The starting design is a 70-residue minibinder that lays two helices against a fibrinogen C-terminal domain-containing protein from Nematostella vectensis. Every structure and outcome here is computed, and none has been confirmed by experiment.

Target sequence: MQVYCQIDKSIPKGWLVFQRRLDGSVDFKRDWATYKTGFGNLSGEFWMGLEKIHQLSYQEPLELRVELEDWDGNMRYAEYSGFYVDTEAANYRLRFFGYSAGDAGDSLKAHNGIAFATIDRDDSAKCANTFKSGWWFTRCHFANLNGLYNVGGTCARLEGINWDTWRGLKYSHKKARMMMVPTG

Starting design: QVEELELSFKDILDMMRFVRKEKNPEEAEKFQKAFNKFVTADGNGVSKISPEDAEILKKLLKKVKEKKKQ

In silico complex, binder last:
Amino acid sequence: MQVYCQIDKSIPKGWLVFQRRLDGSVDFKRDWATYKTGFGNLSGEFWMGLEKIHQLSYQEPLELRVELEDWDGNMRYAEYSGFYVDTEAANYRLRFFGYSAGDAGDSLKAHNGIAFATIDRDDSAKCANTFKSGWWFTRCHFANLNGLYNVGGTCARLEGINWDTWRGLKYSHKKARMMMVPTG
Amino acid sequence: QVEELELSFKDILDMMRFVRKEKNPEEAEKFQKAFNKFVTADGNGVSKISPEDAEILKKLLKKVKEKKKQ
Repeated sequence: MQVYCQIDKSIPKGWLVFQRRLDGSVDFKRDWATYKTGFGNLSGEFWMGLEKIHQLSYQEPLELRVELEDWDGNMRYAEYSGFYVDTEAANYRLRFFGYSAGDAGDSLKAHNGIAFATIDRDDSAKCANTFKSGWWFTRCHFANLNGLYNVGGTCARLEGINWDTWRGLKYSHKKARMMMVPTG
Repeated sequence: QVEELELSFKDILDMMRFVRKEKNPEEAEKFQKAFNKFVTADGNGVSKISPEDAEILKKLLKKVKEKKKQ
């Protein structure tokens, strides 16, 4: 008999999830227009849309929370203060004041201030096309939660759902989600 | 059946803050699910949701606005 001890998948009270990965059912290799407006299934994998994330984050300071689950059932998280996403004219740059809490380590540090890129609006290093995703690529990444879904955890370097400070860049996580809440 | 409901981004943030402080876990979960559906539903500033979800969000918005007047 196999009994899963179901880890509570409820969202922390008041947090708004804007990205989720869990089974590879949704294709994250999408163009700029699609990353701008959003895609996927609210009951499964999805991306809320950069414009909504920008508009919400522009109203007041937000906290960002990243939650990860590995293939062994371990969960870790990272939180960032002062999270926002810039306007489309500024390429939806990722911004935050700093890493504020968590046990997953800070894999977004090098991504602070970095423009979003997609397969049709890529950087000079062609990271979005190489890693088949939209993300804040920095030649290319230490974290990519929109990366290719790899069952069983092992992936070629940078070719997965990566969070370097926990399982490294040759490991693709089983689950990931990104969420935000007002600081106050 | 669907209903159209219009909320500002500020209303959504005020709702998030209110739900964070809600002490009844069943009410918090009900509000949480309803506004997640609303925010992720595609629309031009207006989301189409079930009448049940719309009623939940209207109740939440009323509570949020009443608290702000204090």

On binder helix 1, F9, I12 and L13 gather around target L56, M16 rests on target L16, V181 and P182, and R17 forms a salt bridge with target E60. On helix 2, Q32 hydrogen-bonds to the backbone of target G14 and W15, while F35, V39 and T40 cover a hydrophobic surface made of target L16, L42, F46 and M48. Residues belong to the binder unless marked as the target's.

## Step 1: positions 17 and 20

R to K at position 17 alters the partner of target E60, and R to V at position 20 replaces a hydrogen-bond donor to the backbone of target P182. The predicted effect is negative. K17 keeps the salt bridge, but V20 only leans on target G14, so the missing hydrogen bond is a likely cost.

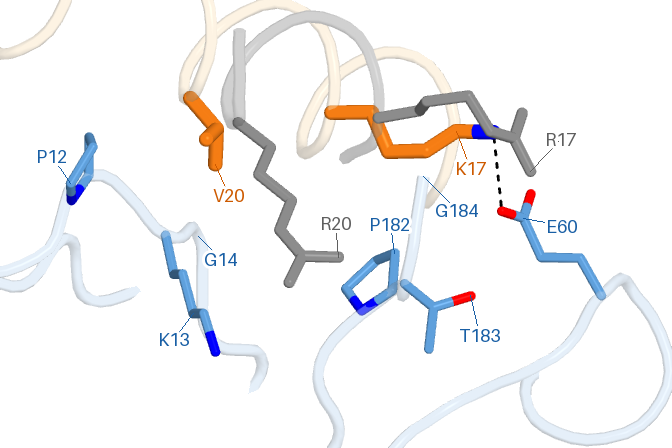
R to K at position 17 and R to V at position 20 near target G14, E60 and P182, with old side chains gray, new ones orange and target residues blue. Dashes in these pictures mark polar contacts in a single prediction; the text counts only contacts that most of the models share.

## Step 2: positions 9, 19 and 23

This step combines F to L at position 9, V to E at position 19 and K to Q at position 23. F9 lies on target Q55, L56 and Q59, V19 meets target G14, and K23 grazes target K13. Predicted affinity is lower. L9 keeps the same partners, while E19 makes little contact, suggesting that a carboxylate replaces valine poorly here.

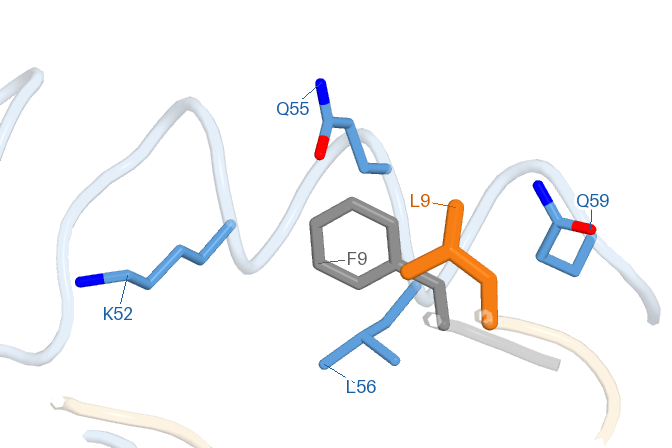
F to L at position 9, with target Q55, L56 and Q59.

## Step 3: position 20

R to K at position 20 changes only the residue touching target V181 and bonding to target P182. The design comes out ahead in the prediction and becomes the running best. K20 hydrogen-bonds to the backbone of target P182 and T183, perhaps because its compact, flexible ammonium tip fits these carbonyls better than arginine's flat guanidinium.

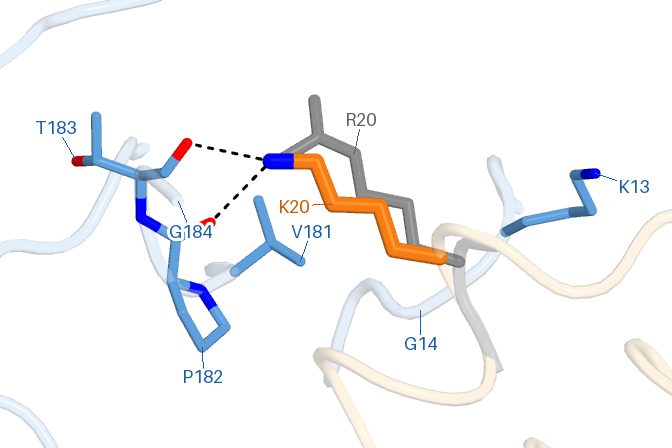
R to K at position 20, with target V181, P182 and T183.

## Step 4: positions 20 and 23

K to S at position 20 replaces that backbone-bonding lysine, alongside K to D at position 23, at the fringe of target K13. Predicted affinity is lower. Both new residues merely brush the target, and serine is probably too short to reach the carbonyls.

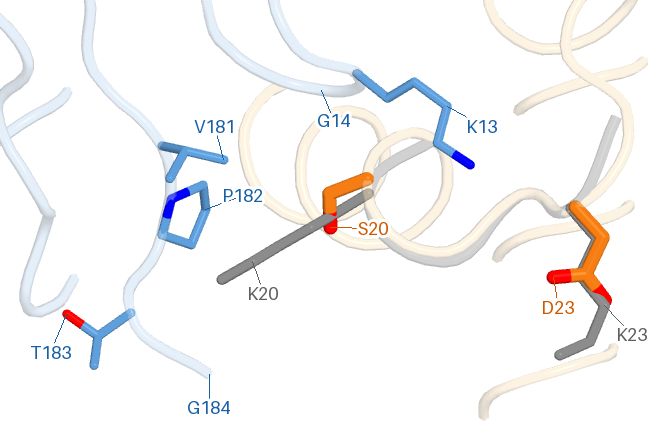
K to S at position 20 and K to D at position 23, with target K13 and P182.

## Step 5: positions 9, 40 and 42

The substitutions are F to P at position 9, T to F at position 40 and D to S at position 42. F9 contacts target K52, Q55, L56 and Q59, T40 contacts target L42 and F46, and D42 skims target K52. The predicted effect is positive, and all three are carried forward.

F40 adds contact with target F39 and N41, the backbones of F40 and S42 bond to target K52, and P9 retains target Q55 and Q59. An aromatic ring plausibly fills the hydrophobic patch better than threonine, though its contribution is not isolated.

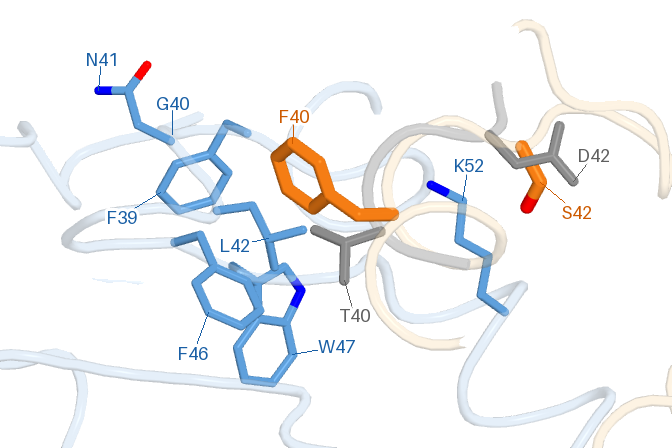
T to F at position 40 and D to S at position 42, with target F39, L42, F46 and K52.

## Step 6: positions 13 and 36

L to N at position 13 comes with N to W at position 36. L13 sits among target L56, Q59, E60 and P182, and N36 touches target L16. The prediction is about level, so the running best stays. N13 bonds to the backbone of target L56, and W36 spreads over target L16, V17, R20, L42 and F46. The ring's gains may offset the loss of leucine.

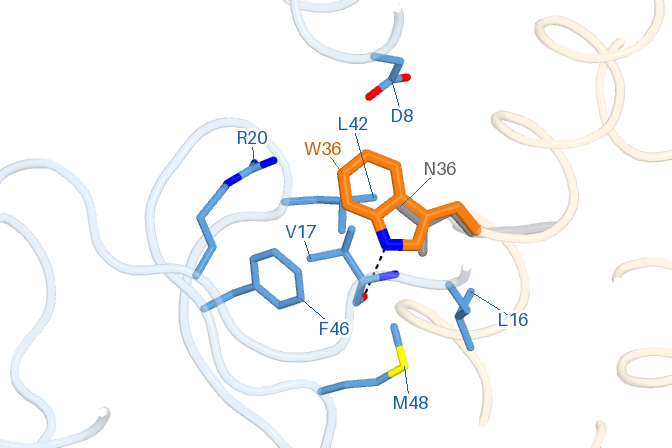
N to W at position 36, with target L16, V17, L42 and F46.

## Step 7: positions 10 and 17

K to Y at position 10 changes a residue scarcely touching target Q59, and R to Y at position 17 changes the partner of target E60. Predicted affinity is much lower. The tyrosines hydrogen-bond to those same residues, but the salt bridge disappears and L13 loses target L56 and P182. Neutral hydrogen bonds apparently cannot cover these losses.

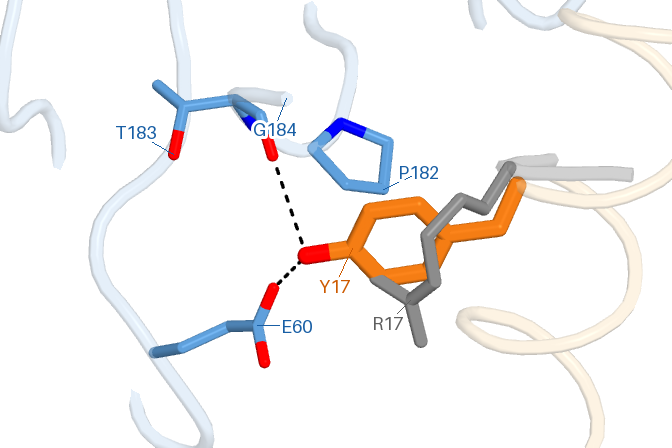
R to Y at position 17, with target E60, P182 and T183.

## Step 8: positions 17, 28 and 36

Here R to M at position 17 joins A to L at position 28 and N to K at position 36. The old residues meet target E60, K13 and L16, respectively. The design comes out far behind in the prediction. L28 still touches target K13, but M17 cannot form the salt bridge, K36 sits near the positive target R20, and Q32 loses backbone bonds. Any of these setbacks could contribute.

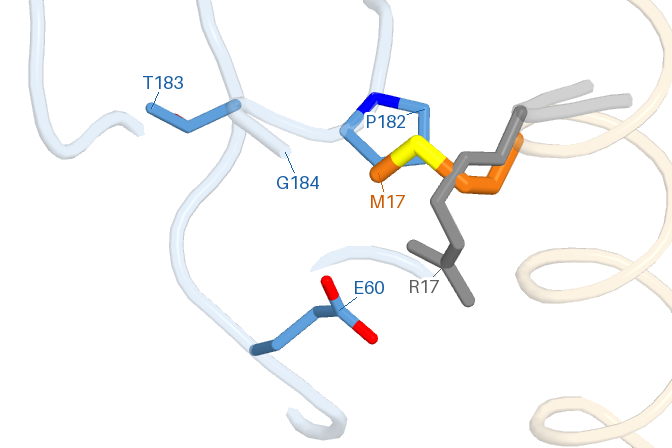
R to M at position 17, with target E60, P182 and G184.

## Step 9: position 20

K to F at position 20 exchanges the lysine bonded to target P182 for a ring. The predicted effect is negative. F20 makes only glancing contacts and its side chain has no donor, which suggests that bulk cannot replace hydrogen bonding here.

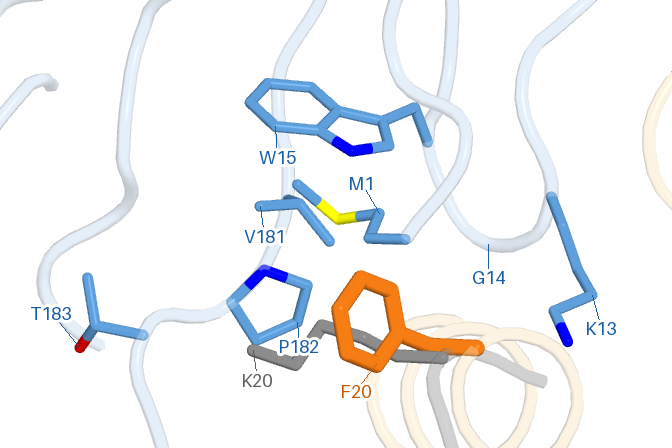
K to F at position 20, with target G14, W15, V181 and P182.

## Step 10: positions 28 and 35

A to R at position 28, against target K13, is paired with F to Y at position 35, against target G14 and L16. Predicted affinity hardly moves, and neither is kept. Y35 bonds to the backbone of target G14, while R28 brings like charge close to target K13, so the effects may cancel.

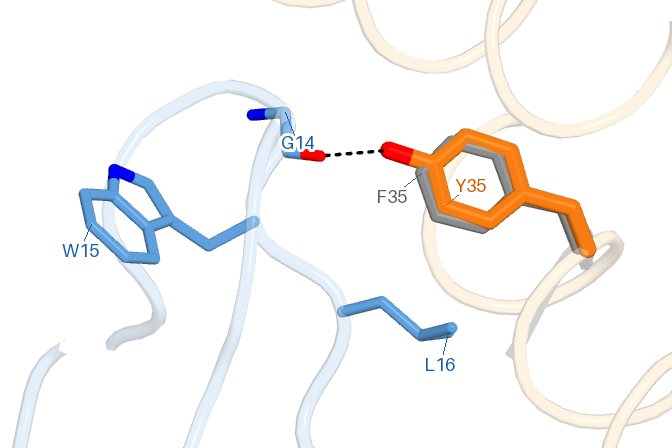
F to Y at position 35, with target G14, W15 and L16.

## Step 11: positions 21 and 40

K to M at position 21 involves no steady contact, whereas F to L at position 40 replaces the ring on target F39, N41, L42 and F46. The predicted effect is strongly negative. M21 stays off the interface, and L40 holds only target L42 and F46, losing the backbone bond to target K52. Leucine seems too small for this patch.

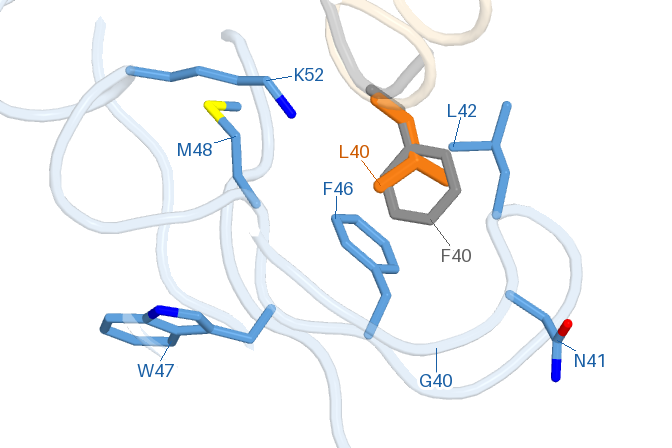
F to L at position 40, with target L42, F46 and K52.

## Step 12: positions 17 and 19

R to K at position 17, opposite target E60, now accompanies V to L at position 19, on target K13 and G14. The prediction is essentially unchanged, and the running best stands. K17 preserves the salt bridge, while L19 makes looser contact. Either positive residue appears to serve at position 17, pointing to V20 as the liability in step 1.

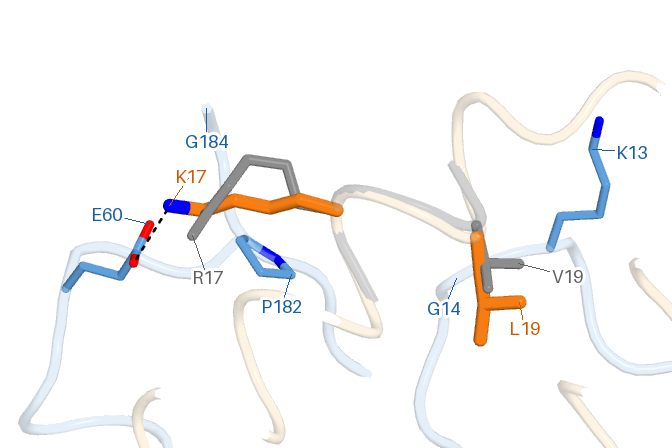
R to K at position 17 and V to L at position 19, with target K13, G14 and E60.

## Step 13: positions 22 and 36

E to V at position 22 alters a loop residue whose backbone bonds to target K13, and N to V at position 36 alters a neighbor of target L16. Predicted affinity is higher, and both enter the running best. The valines keep those contacts, and F40 gains target M48. A nonpolar side chain may suit target L16 better, although either substitution could be responsible.

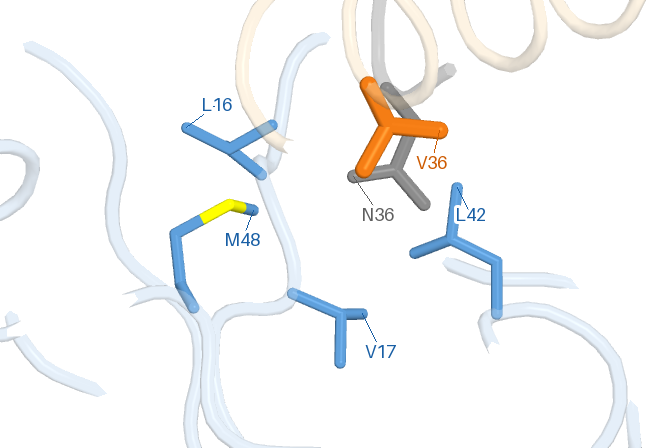
N to V at position 36, with target L16, L42 and M48.

## Step 14: positions 9, 28 and 37

This step makes P to N at position 9, A to W at position 28 and K to M at position 37. P9 rests on target Q55, L56 and Q59, A28 on target K13, and K37 on target L42. In the prediction it comes out far behind. N9 loses target Q55, and M37 keeps its partner. W28 covers target I11, K13, G14 and W15, possibly crowding out Q32, which loses its bonds to target P12 and G14.

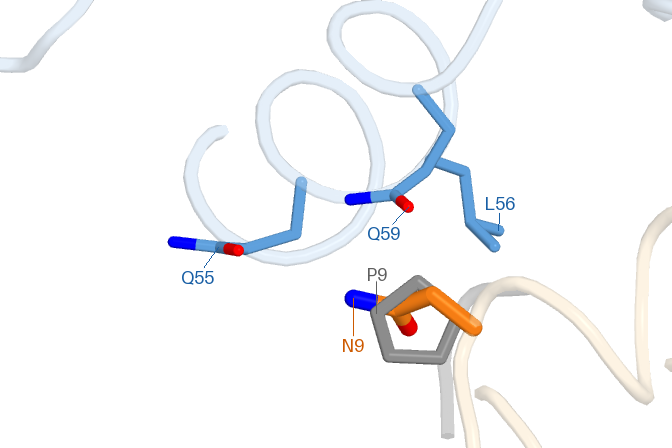
P to N at position 9, with target Q55, L56 and Q59.

## Step 15: positions 10 and 22

K to R at position 10, just brushing target Q59, comes with V to S at position 22, bonded to target K13. The predicted effect is neutral, so neither is retained. R10 adds a salt bridge to target E60, perhaps redundant beside R17. S22 keeps the bond, which runs through its backbone.

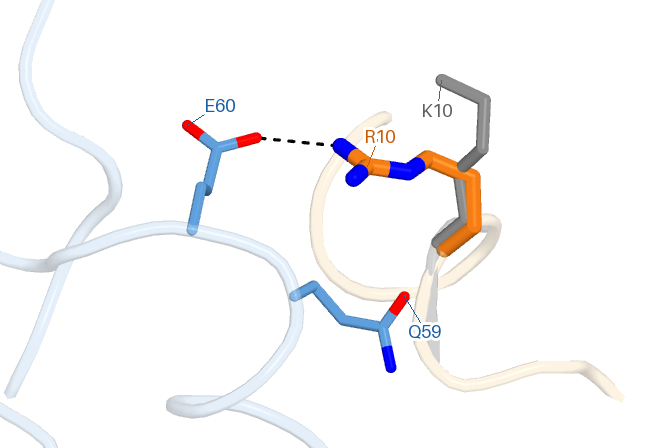
K to R at position 10, with target Q59 and E60.

## Step 16: positions 16 and 20

The substitutions are M to Y at position 16 and K to Y at position 20. M16 lies against target L16 and P182, and K20 bonds to the backbone of target P182 and G184. Predicted affinity is far lower. Neither tyrosine can be placed reliably, so contacts cannot explain the result.

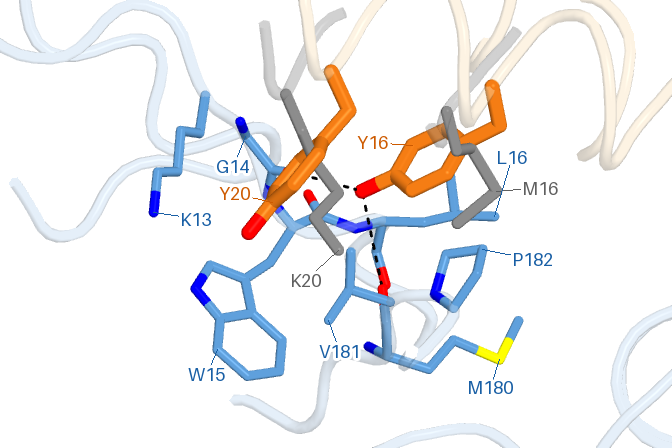
M to Y at position 16 and K to Y at position 20, with target L16, V181 and P182.

## Step 17: positions 19, 22 and 35

V to I at position 19 and V to E at position 22 change neighbors of target K13, while F to L at position 35 replaces the ring on target G14 and L16. The design roughly ties in the prediction and is not adopted. I19 and E22 keep the earlier contacts, but L35 has no steady partner and K20 loses its backbone bonds. Why this costs so little is unclear.

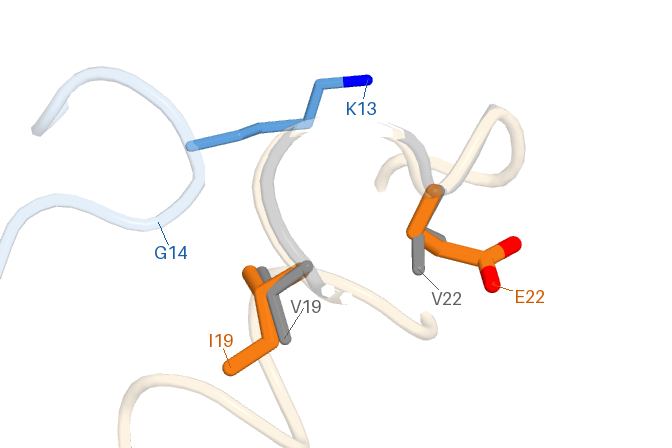
V to I at position 19 and V to E at position 22, with target K13 and G14.

## Step 18: position 33

K to S at position 33 changes a helix 2 residue without a lasting target contact. Predicted affinity stays about the same, presumably because S33 also lies off the interface, and K33 remains.

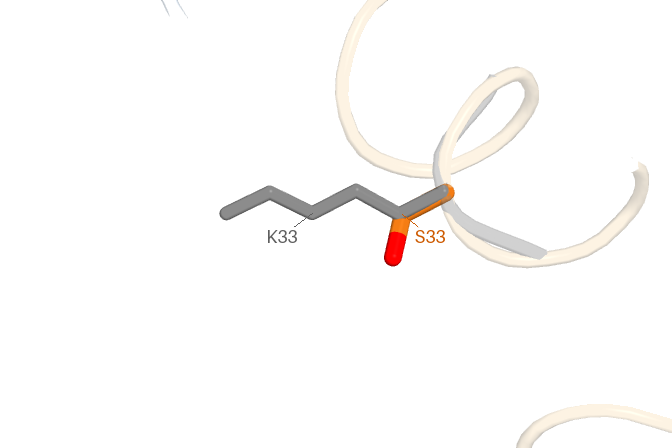
K to S at position 33, with no target residue near enough to draw.

## What the target wants

The best design overall comes from step 13 and carries P9, K20, V22, V36, F40 and S42. It comes out far ahead of the start in the prediction, with a confidently modelled interface.

Final design: QVEELELSPKDILDMMRFVKKVKNPEEAEKFQKAFVKFVFASGNGVSKISPEDAEILKKLLKKVKEKKKQ

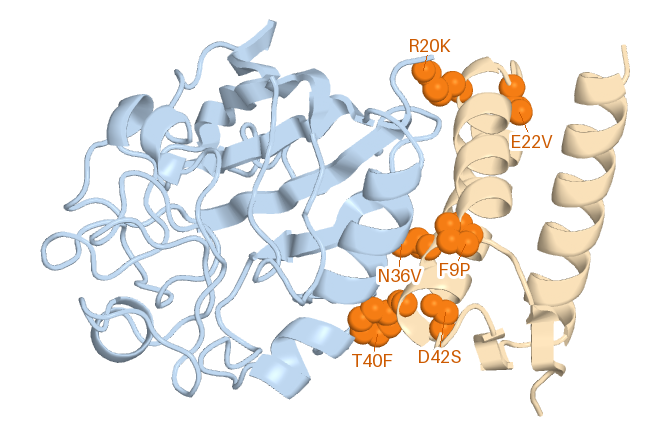
The final complex, with the target pale blue, the binder pale orange and side chains that differ from the start as orange spheres.

The predictions favor a hydrophobic center flanked by polar anchors. On helix 2, they favor aromatic F40 against target F39, L42, F46 and M48, with nonpolar V36 and V39 on target L16 and Q32 free to bond to the target's backbone. On helix 1, nonpolar P9, I12, L13 and M16 cover the surface from target L56 to P182. Position 17 does best with arginine or lysine facing target E60, and position 20 with lysine reaching the backbone around target P182, the only gain traced to a single substitution.

Designs fare worse in the predictions when they remove the charge at position 17 or 20 or shrink F40. With less certainty, since other substitutions accompany them, E19, W28, K36 and Y16 are also best avoided. Positions 22, 33 and 35 appear more tolerant.